# Nanobody variants against a Cyanovirin-N domain-containing protein

The target is a Cyanovirin-N domain-containing protein from Penicillium.

Target sequence: MRLNLPLVLGMATSASALWSVTYYTASDCSGAGKEIGGFEAGCQALETGTKSVMVSTDSGNNITLSTGINCNSPYEDPIPSEVTGRCVNAAIRSFLSY

Starting nanobody, numbered sequentially along the chain: QWQLVESGGGLVQAGGSLRLSCTASGRTFSEYAMGWYRQTAGNEREWVAYIFPNGKIAYADSVKGRFTISRDNAKNTVYLQMNSLKPEDTAVYYCAAFRTSGSGNIAIIVNMSWGQGTPVTVSS

Predicted complex (target, then binder):
């Protein structure tokens, strides 16, 4: 009997992330969103046309949103405090995790 | 007003090393995220590395394993040690500092400050 199926999952599958960002092309986090999650610090890009994002993170991890590419800040946009689990209506182009 | 001054750039052969420094004045350095960007003509500034107030560090994939960022809060200085340099690393390197607006673990970058840049040329 020949095994011709690749072993899809080894022991190193990332089943959960320390943070996640879901981004939407519509306001108010409406419609289908795309999710990025991870464990590492870094700058992540979002697709052009993002109009809203929903952020989920734990107390040990920070998400800092940017309206510029490459985690630049071309403009000052205040974000309400305690936005975890709530929708941020802004044209976010990138974010830092740390 | 808050100023960032880079130094340490120059001409170096491929495979060589350089150490960039950026000294801040006029503000409480330890509260800022500090980082490095680089830019070639006709292109957007490219993120290279950050070091955050909480000690976390992040690198762009193109420099991981070759570049090391560090900070000395007593000297108001951030460093970029660049090893195993390649011609593709040729750029003007900018020091950046930022704070955020928001609360808790979720914020937005505000008040980015930039140095004037220090040119790095890596010859083949």
């Amino acid at each position: 009997m020949r095994l011709n199926l690749p072993l899809v999952l080894g022991m190193a599958t990332s089943a959960s992330a320390l943070w996640s960002v879901t981004y939407y092309t519509a306001s108010d986090c409406s419609g289908a969103g795309k999710e990025i999650g991870g464990f590492e610090a870094g700058c992540q890009a979002l697709e052009t046309g993002t109009k809203s994002v929903m952020v989920s993170t734990d107390s040990g991890n920070n998400i800092t949103l940017s309206t510029g590419i490459n985690c630049n800040s071309p403009y000052e946009d205040p974000i309400p405090s305690e936005v975890t689990g709530r929708c941020v209506n802004a044209a976010i182009r990138s974010f830092l995790s740390y | 007003q808050w100023q960032l001054v880079e130094s340490g750039g120059g001409l170096v052969q491929a495979g060589g090393s350089l150490r960039l420094s950026c000294t801040a004045s006029g503000r409480t350095f330890s509260e800022y995220a500090m980082g490095w960007y680089r830019q070639t003509a006709g292109n957007e500034r490219e993120w290279v590395a950050y070091i955050f107030p909480n000690g976390k560090i992040a690198y762009a994939d193109s420099v991981k394993g070759r570049f090391t960022i560090s900070r000395d809060n007593a000297k108001n200085t951030v460093y970029l040690q660049m090893n195993s340099l390649k011609p593709e690393d040729t750029a003007v390197y900018y020091c950046a500092a930022f704070r955020t607006s928001g609360s808790g673990n979720i914020a937005i970058i505000v008040n980015m400050s930039w140095g004037q840049g220090t040119p790095v040329t890596v010859s083949s």

All structures and binding outcomes here are computed predictions, not laboratory measurements.

Round 1. The binder's Phe52, in CDR2, rests against target Leu96 and Tyr98, while its Ser103, in CDR3, makes no lasting contact. Is predicted binding diminished in the Phe52Leu/Ser103Asp variant? Result: No, it is about the same, and the start remains the running best. Leu52 keeps target Tyr98 but loses Leu96, suggesting that an aromatic ring is not essential here.

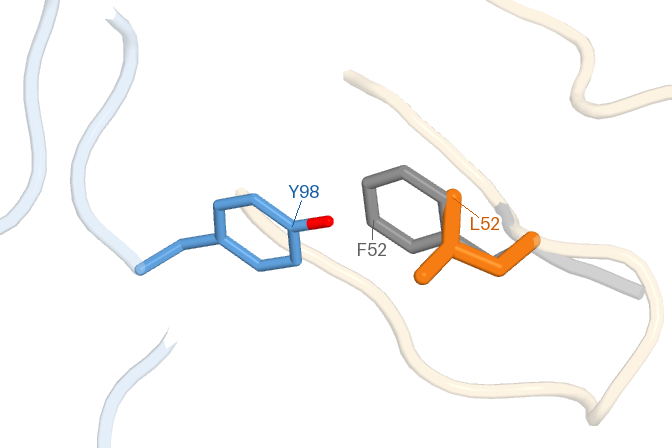
Phe52Leu beside target Tyr98, with the old binder overlaid on the new pose (old side chain gray, new orange, target residues blue). In every panel, a dashed line is a polar contact in that particular model; a bond that most other predictions lack is treated as absent in the text.

Round 2. In CDR3, binder Ala107 forms backbone hydrogen bonds with Ile63 and Leu65 of a target strand. Hypothetically, would Ala107Lys make binding worse or better? Result: Far better, by prediction, and this becomes the running best. Lys107 keeps the same bonds and adds no contact, so the contacts leave the gain unexplained.

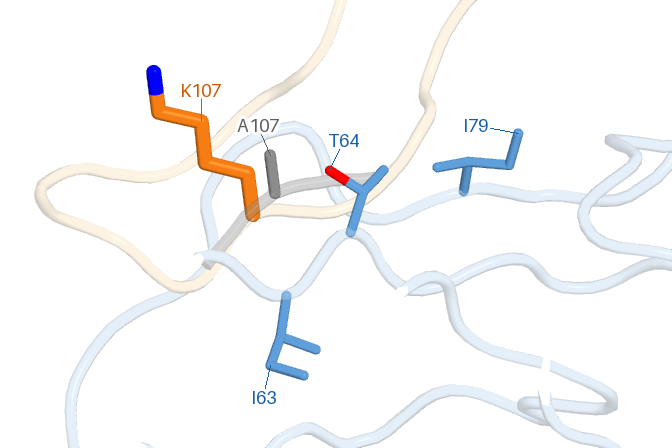
Ala107Lys with target Ile63, Thr64 and Ile79.

Round 3. Binder Phe52 touches target Leu96 and Tyr98, and Met112, in CDR3, lies against target loop residues Asn72 and Ser73. What is the call on Phe52Gln/Met112Leu: keep, cut or indifferent? Result: Cut; predicted binding worsens greatly. Gln52 hydrogen-bonds to target Tyr98 but leaves Leu96, while Leu112 keeps both partners. Binder Tyr37 and Tyr50 each lose a hydrogen bond to the target backbone. Either edit could be responsible.

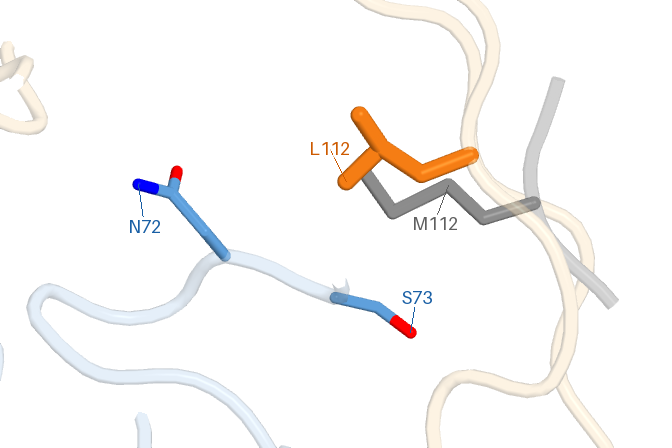
Met112Leu with target Asn72 and Ser73.

Round 4. Binder Ser103 only grazes target Val83, while binder Met112 contacts target Asn72 and Ser73. Does Ser103Ile/Met112Ser reduce predicted affinity? Result: Yes, it seems to fall sharply, and the edits are dropped. The variant cannot be placed reliably on the target. Ser112 may be too short to reach the loop, though Ile103 could also contribute.

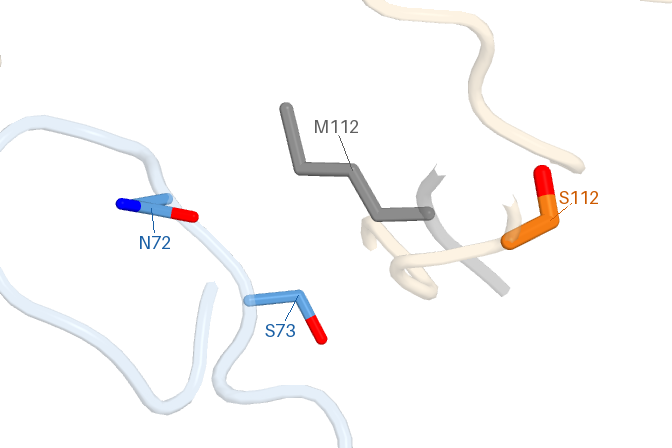
Met112Ser overlaid on the earlier design's pose, with target Asn72 and Ser73.

Round 5. Binder Met112 touches target Asn72 and Ser73; its neighbour Ser113 has no steady partner. Is Met112Leu/Ser113Thr expected to increase affinity? Result: No; a decrease is expected, and the running best stands. The pose shifts, Leu112 meets target Pro74 instead, and Thr113 stays unengaged. Both Leu112 variants fare badly, hinting that flexible, unbranched methionine fits this loop better.

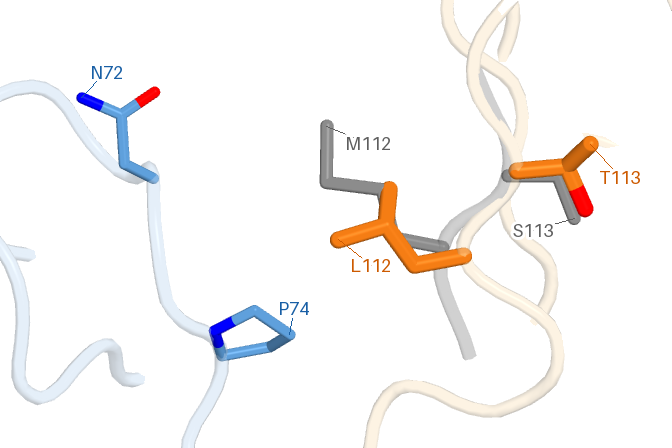
Met112Leu/Ser113Thr with target Asn72 and Pro74, the old binder overlaid on the new pose.

Round 6. In CDR2, binder Tyr50 hydrogen-bonds to the backbone of target Cys71 and touches Leu96. Binder Ala58 touches target Leu96 and Tyr98. Does Tyr50Asn/Ala58Val affect predicted binding? Result: It seems to: modelled binding improves, and both edits join the running best. Asn50 loses the hydrogen bond and only brushes target Leu96, while Val58 meets target Ala41 and Tyr98. Valine may fill this space better, but neither edit is tested alone.

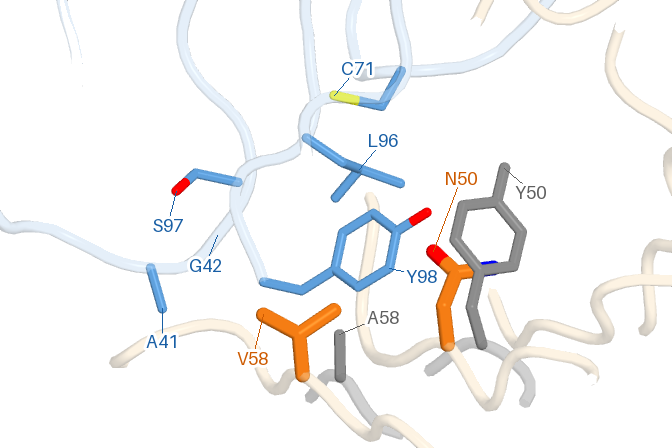
Tyr50Asn/Ala58Val with target Ala41, Cys71, Leu96 and Tyr98.

Round 7. Binder Lys107 pairs through its backbone with target Ile63 and Leu65. Is predicted binding diminished in the Lys107Met variant? Result: No, it is essentially unchanged, and Lys107 stays. Met107 keeps both bonds. Since uncharged methionine serves about as well, lysine's advantage over alanine probably reflects length or a greater readiness to form a strand, rather than charge.

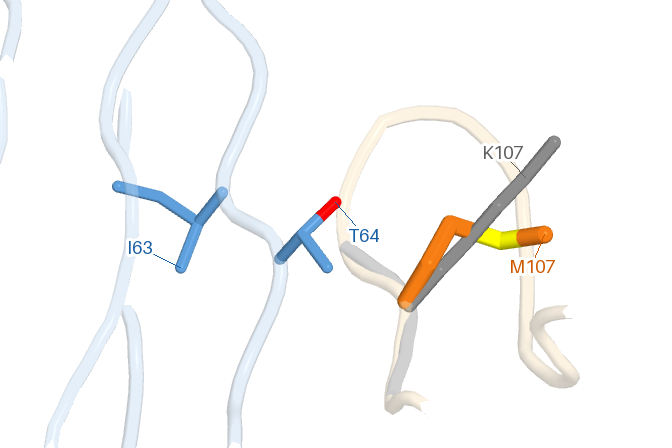
Lys107Met with target Ile63 and Thr64.

Round 8. Binder Lys56, in CDR2, bonds to the backbone of target Gly60 and touches Tyr98. In CDR3, Ile106 contacts target Val55 and Thr57, while Ile109 contacts target Thr64, Ser66 and Ser73 and pairs with the Leu65 backbone. Hypothetically, would Lys56Arg/Ile106Asp/Ile109Tyr make binding worse or better? Result: Far worse, by prediction, so none is kept. No dependable pose emerges. Placing charged Asp106 against nonpolar target Val55 is a plausible cause, though it is not isolated.

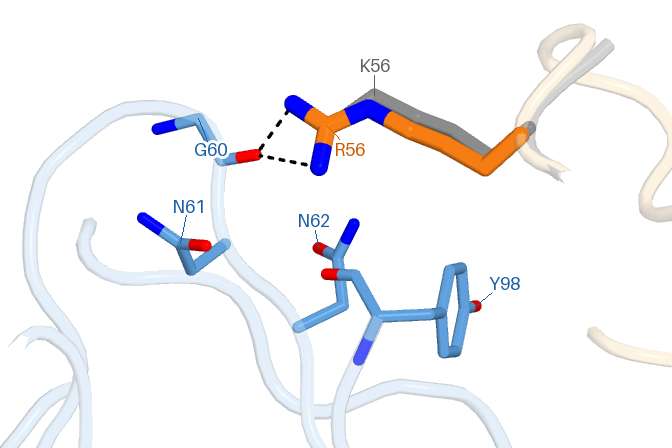
Lys56Arg with target Gly60, Asn61, Asn62 and Tyr98.

Round 9. Binder Ile109 lies against target Thr64, Ser66 and Ser73 and bonds to the Leu65 backbone. What is the call on Ile109Val: keep, cut or indifferent? Result: Indifferent; predicted binding is flat, and Ile109 remains. Val109 gives up the packing but holds the backbone bond, suggesting that strand pairing matters more here than those side-chain contacts.

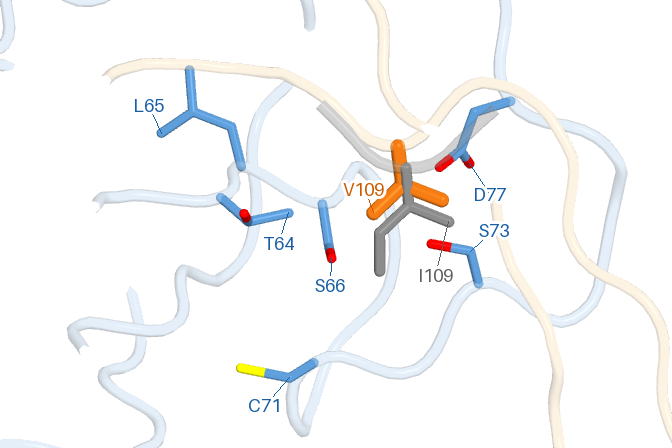
Ile109Val with target Thr64, Leu65, Ser66 and Ser73.

Round 10. In CDR3, binder Asn105 hydrogen-bonds to the backbone of target Asp58 and Asn61, touches Asn62 and pairs with Ile63. Binder Ile108 contacts target Leu65, Pro80 and Ile92. Does Asn105Arg/Ile108Leu reduce predicted affinity? Result: Yes, it seems to decrease, and the running best is unchanged. Arg105 lies along target Gly60, Asn61 and Asn62 without the two side-chain bonds, and Leu108 retains only target Leu65. Either loss could matter.

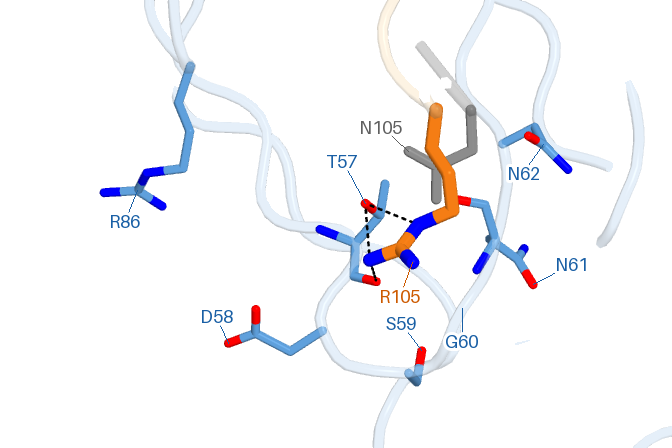
Asn105Arg with target Asp58, Gly60, Asn61 and Asn62.

Round 11. Binder Phe98, in CDR3, grazes target Thr64. Binder Asn105 bonds to target Asp58, Asn61 and Ile63, and binder Ile106 touches target Val55 and Thr57. Is Phe98Ser/Asn105Gln/Ile106Asp expected to increase affinity? Result: No; a large decrease is expected, and the edits are discarded. As with the other Asp106 variant, the pose is unreliable. That adds to the suspicion about aspartate there without clearing the other edits.

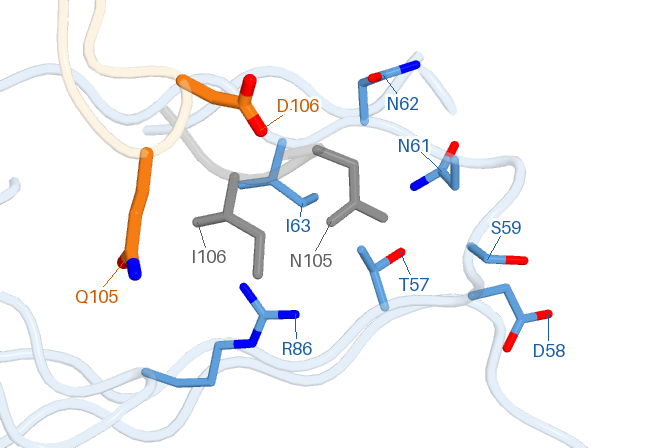
Asn105Gln/Ile106Asp overlaid on the earlier design's pose, with target Thr57, Asp58, Asn61 and Ile63.

Round 12. The side chain of binder Asn105 bonds to the target's loop backbone at Asp58 and Asn61. Does Asn105Gly affect predicted binding? Result: It seems to: modelled binding weakens, so Asn105 stays. Gly105 keeps only the backbone pairing with target Ile63. Asparagine's short amide probably suits the spacing of the loop's backbone groups, which also fits the arginine and glutamine results.

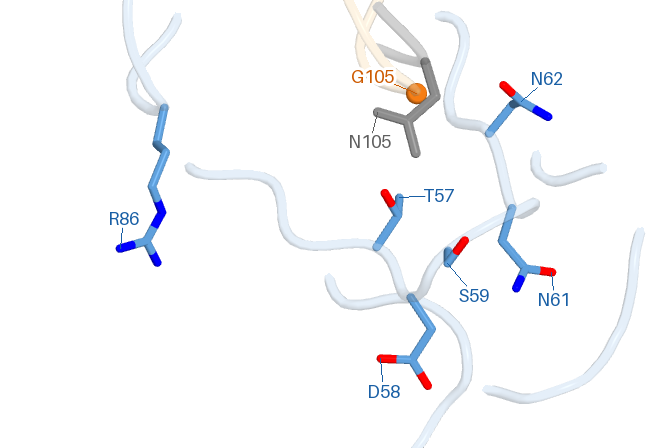
Asn105Gly with target Asp58, Ser59, Asn61 and Asn62.

Round 13. In the running best, binder Phe52 sits against target Tyr98. Is predicted binding diminished in the Phe52Val variant? Result: Yes, it is, and Phe52 is retained. Val52 still touches target Tyr98, so the contacts explain little. Valine is small and branches next to the backbone, and may cover the ring less well than phenylalanine or leucine.

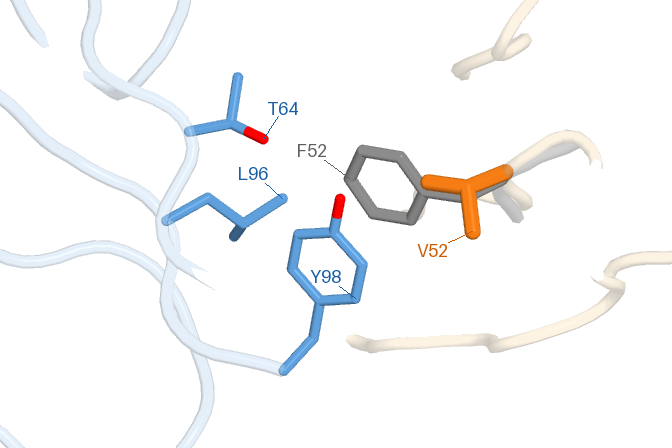
Phe52Val with target Thr64, Leu96 and Tyr98.

Round 14. Binder Phe52 touches target Tyr98, while Ser101, in CDR3, has no stable contact. Hypothetically, would Phe52Ile/Ser101Asp make binding worse or better? Result: The prediction is much worse, and neither edit is carried forward. Ile52 still meets target Tyr98 and Asp101 finds no partner, so these contacts do not explain the drop. Isoleucine's valine-like branching or the new charge may be at fault.

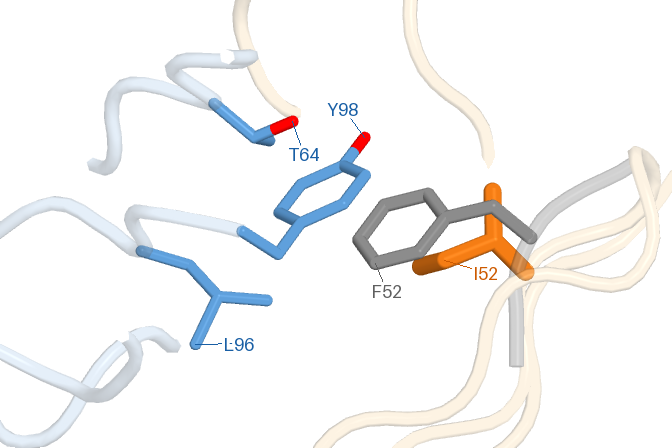
Phe52Ile with target Thr64, Leu96 and Tyr98.

Round 15. Binder Asn105 bonds to target Asp58, Asn61 and Ile63, and Val110, also in CDR3, skims target Asp77. What is the call on Asn105Arg/Val110Thr: keep, cut or indifferent? Result: Cut; predicted binding worsens. Thr110 makes only glancing contacts. As in round 10, Arg105 forfeits both side-chain bonds and binder Lys56 loses its bond to target Gly60, which points toward arginine as the cause.

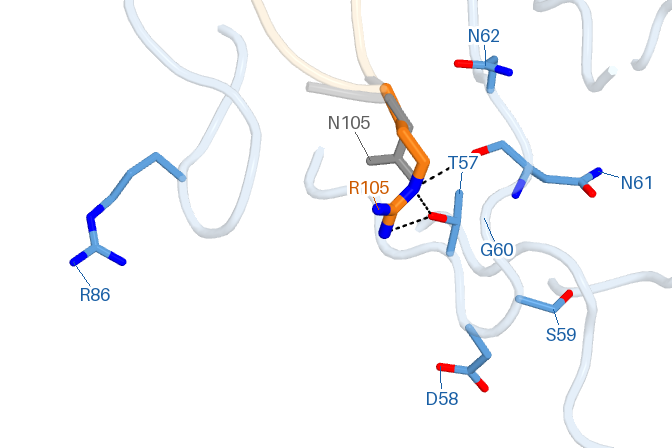
Asn105Arg with target Asp58, Ser59, Gly60 and Asn61.

Round 16. In CDR2, binder Asn54 brushes target Asn62, and binder Val58 touches target Ala41 and Tyr98. Binder Ile109 contacts target Thr64, Leu65, Ser66 and Ser73. Does Asn54Gln/Val58Tyr/Ile109Leu reduce predicted affinity? Result: Yes, it seems to drop steeply, and the running best holds. Gln54 has no steady partner, Tyr58 trades target Ala41 for a hydrogen bond to Asn62, and Leu109 loses target Ser66. The binder's framework Tyr37 and Glu44 release target Cys71 and Ile69, perhaps because bulky Tyr58 displaces that face.

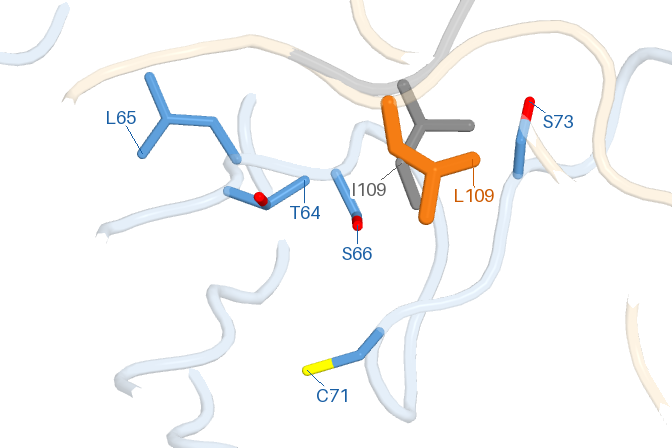
Ile109Leu with target Thr64, Leu65, Ser66 and Ser73.

Round 17. Binder Val58 touches target Ala41 and Tyr98, while Ser101 and Asn111, in CDR3, lack steady contacts. Is Val58Thr/Ser101Tyr/Asn111Asp expected to increase affinity? Result: Yes, an increase is expected, and all three enter the running best. Thr58 meets target Gly42 and Tyr98, Tyr101 reaches target Ile79 and Val83, and Asp111 grazes target Pro74. A ring covering that nonpolar patch is a plausible benefit, but no edit can take sole credit.

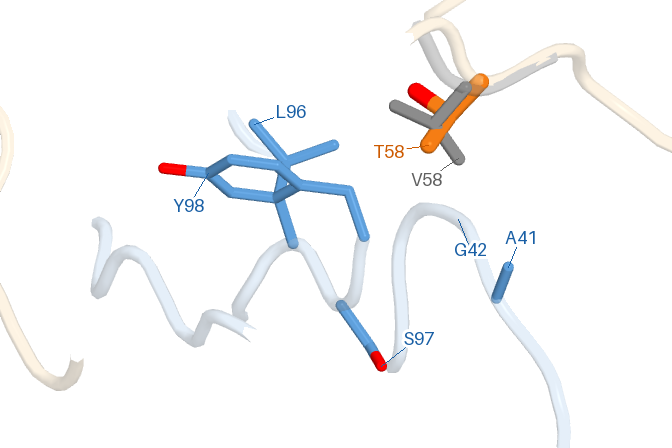
Val58Thr with target Ala41, Gly42, Leu96 and Tyr98.

Round 18. Binder Phe52 now contacts both Leu96 and Tyr98 of the target. Does Phe52Gly affect predicted binding? Result: It seems to: modelled binding weakens greatly, and Phe52 stays. Gly52 scarcely reaches target Asn62 and Tyr98, and some framework packing against target Ile69, Cys71 and Asn72 disappears. Removing the side chain probably leaves a gap that loosens the wider interface.

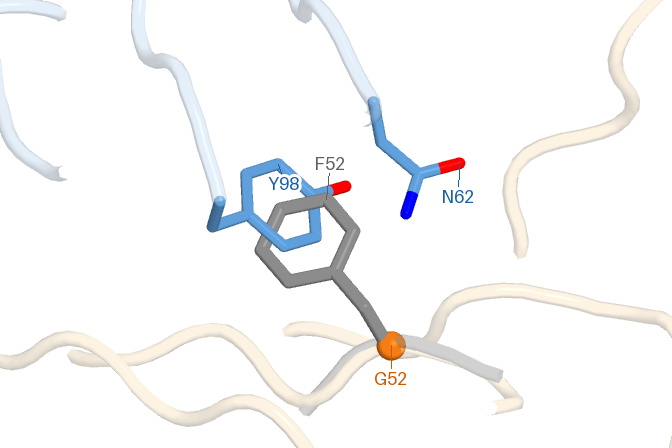
Phe52Gly with target Asn62 and Tyr98, the old binder overlaid on the new pose.

Round 19. Binder Tyr101 rests on target Ile79 and Val83. Binder Ser103 skims target Glu82, Val83 and Thr84, and binder Asp111 grazes target Pro74. Is predicted binding diminished in the Tyr101Gly/Ser103Ile/Asp111Ile variant? Result: Yes, severely, and the edits are rejected. The pose is too uncertain to give contacts. Losing the tyrosine's packing may contribute, as may Ile103, which also appears in round 4.

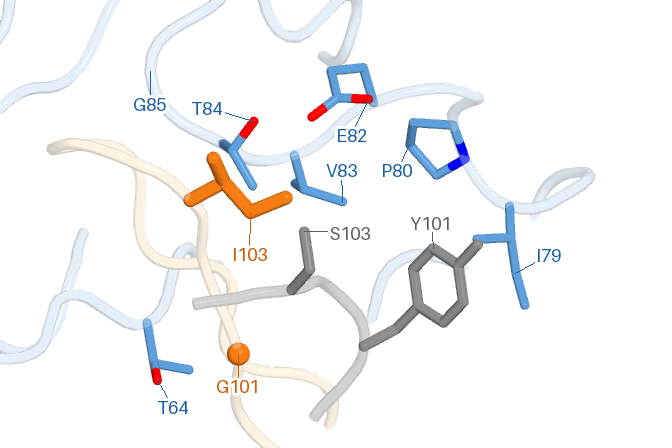
Tyr101Gly/Ser103Ile overlaid on the earlier design's pose, with target Ile79, Glu82, Val83 and Thr84.

The best design overall comes from round 17 and is predicted to bind far better than the start. It carries Tyr50Asn/Ala58Thr/Ser101Tyr/Ala107Lys/Asn111Asp.

Final sequence: QWQLVESGGGLVQAGGSLRLSCTASGRTFSEYAMGWYRQTAGNEREWVANIFPNGKITYADSVKGRFTISRDNAKNTVYLQMNSLKPEDTAVYYCAAFRTYGSGNIKIIVDMSWGQGTPVTVSS

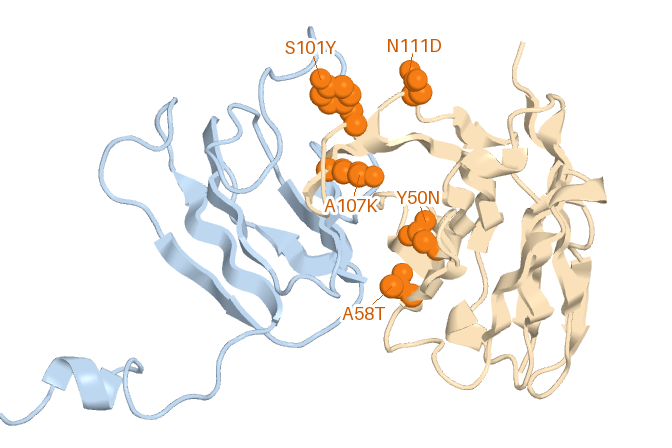
The final complex, with the target pale blue, the binder pale orange and the side chains that differ from the start as orange spheres.

The predictions favor a binder whose CDR3 pairs with the target strand at Ile63 and Leu65, using the backbone of binder positions 105, 107 and 109. Along that stretch they favor asparagine at 105 for its hydrogen bonds and a long side chain, lysine or methionine, at 107. Isoleucine or valine serves at 109. The isoleucines at 106 and 108 cover nonpolar target residues and seem worth keeping, although neither is changed alone.

Against target Leu96 and Tyr98, the predictions favor phenylalanine at binder position 52, with leucine apparently tolerated. Combined edits suggest, less firmly, asparagine at 50, compact valine or threonine at 58, tyrosine at 101 and methionine at 112. The binder's framework Tyr37, Glu44, Arg45 and Trp114 hold the target loop from Ile69 to Asn72 and are never varied.

The clearest things to avoid in the binder are glycine or valine at 52, glycine at 105 and alanine at 107. Arginine at 105, aspartate at 106, isoleucine at 103 and leucine at 112 each recur in variants with weaker predicted binding, though always alongside other edits.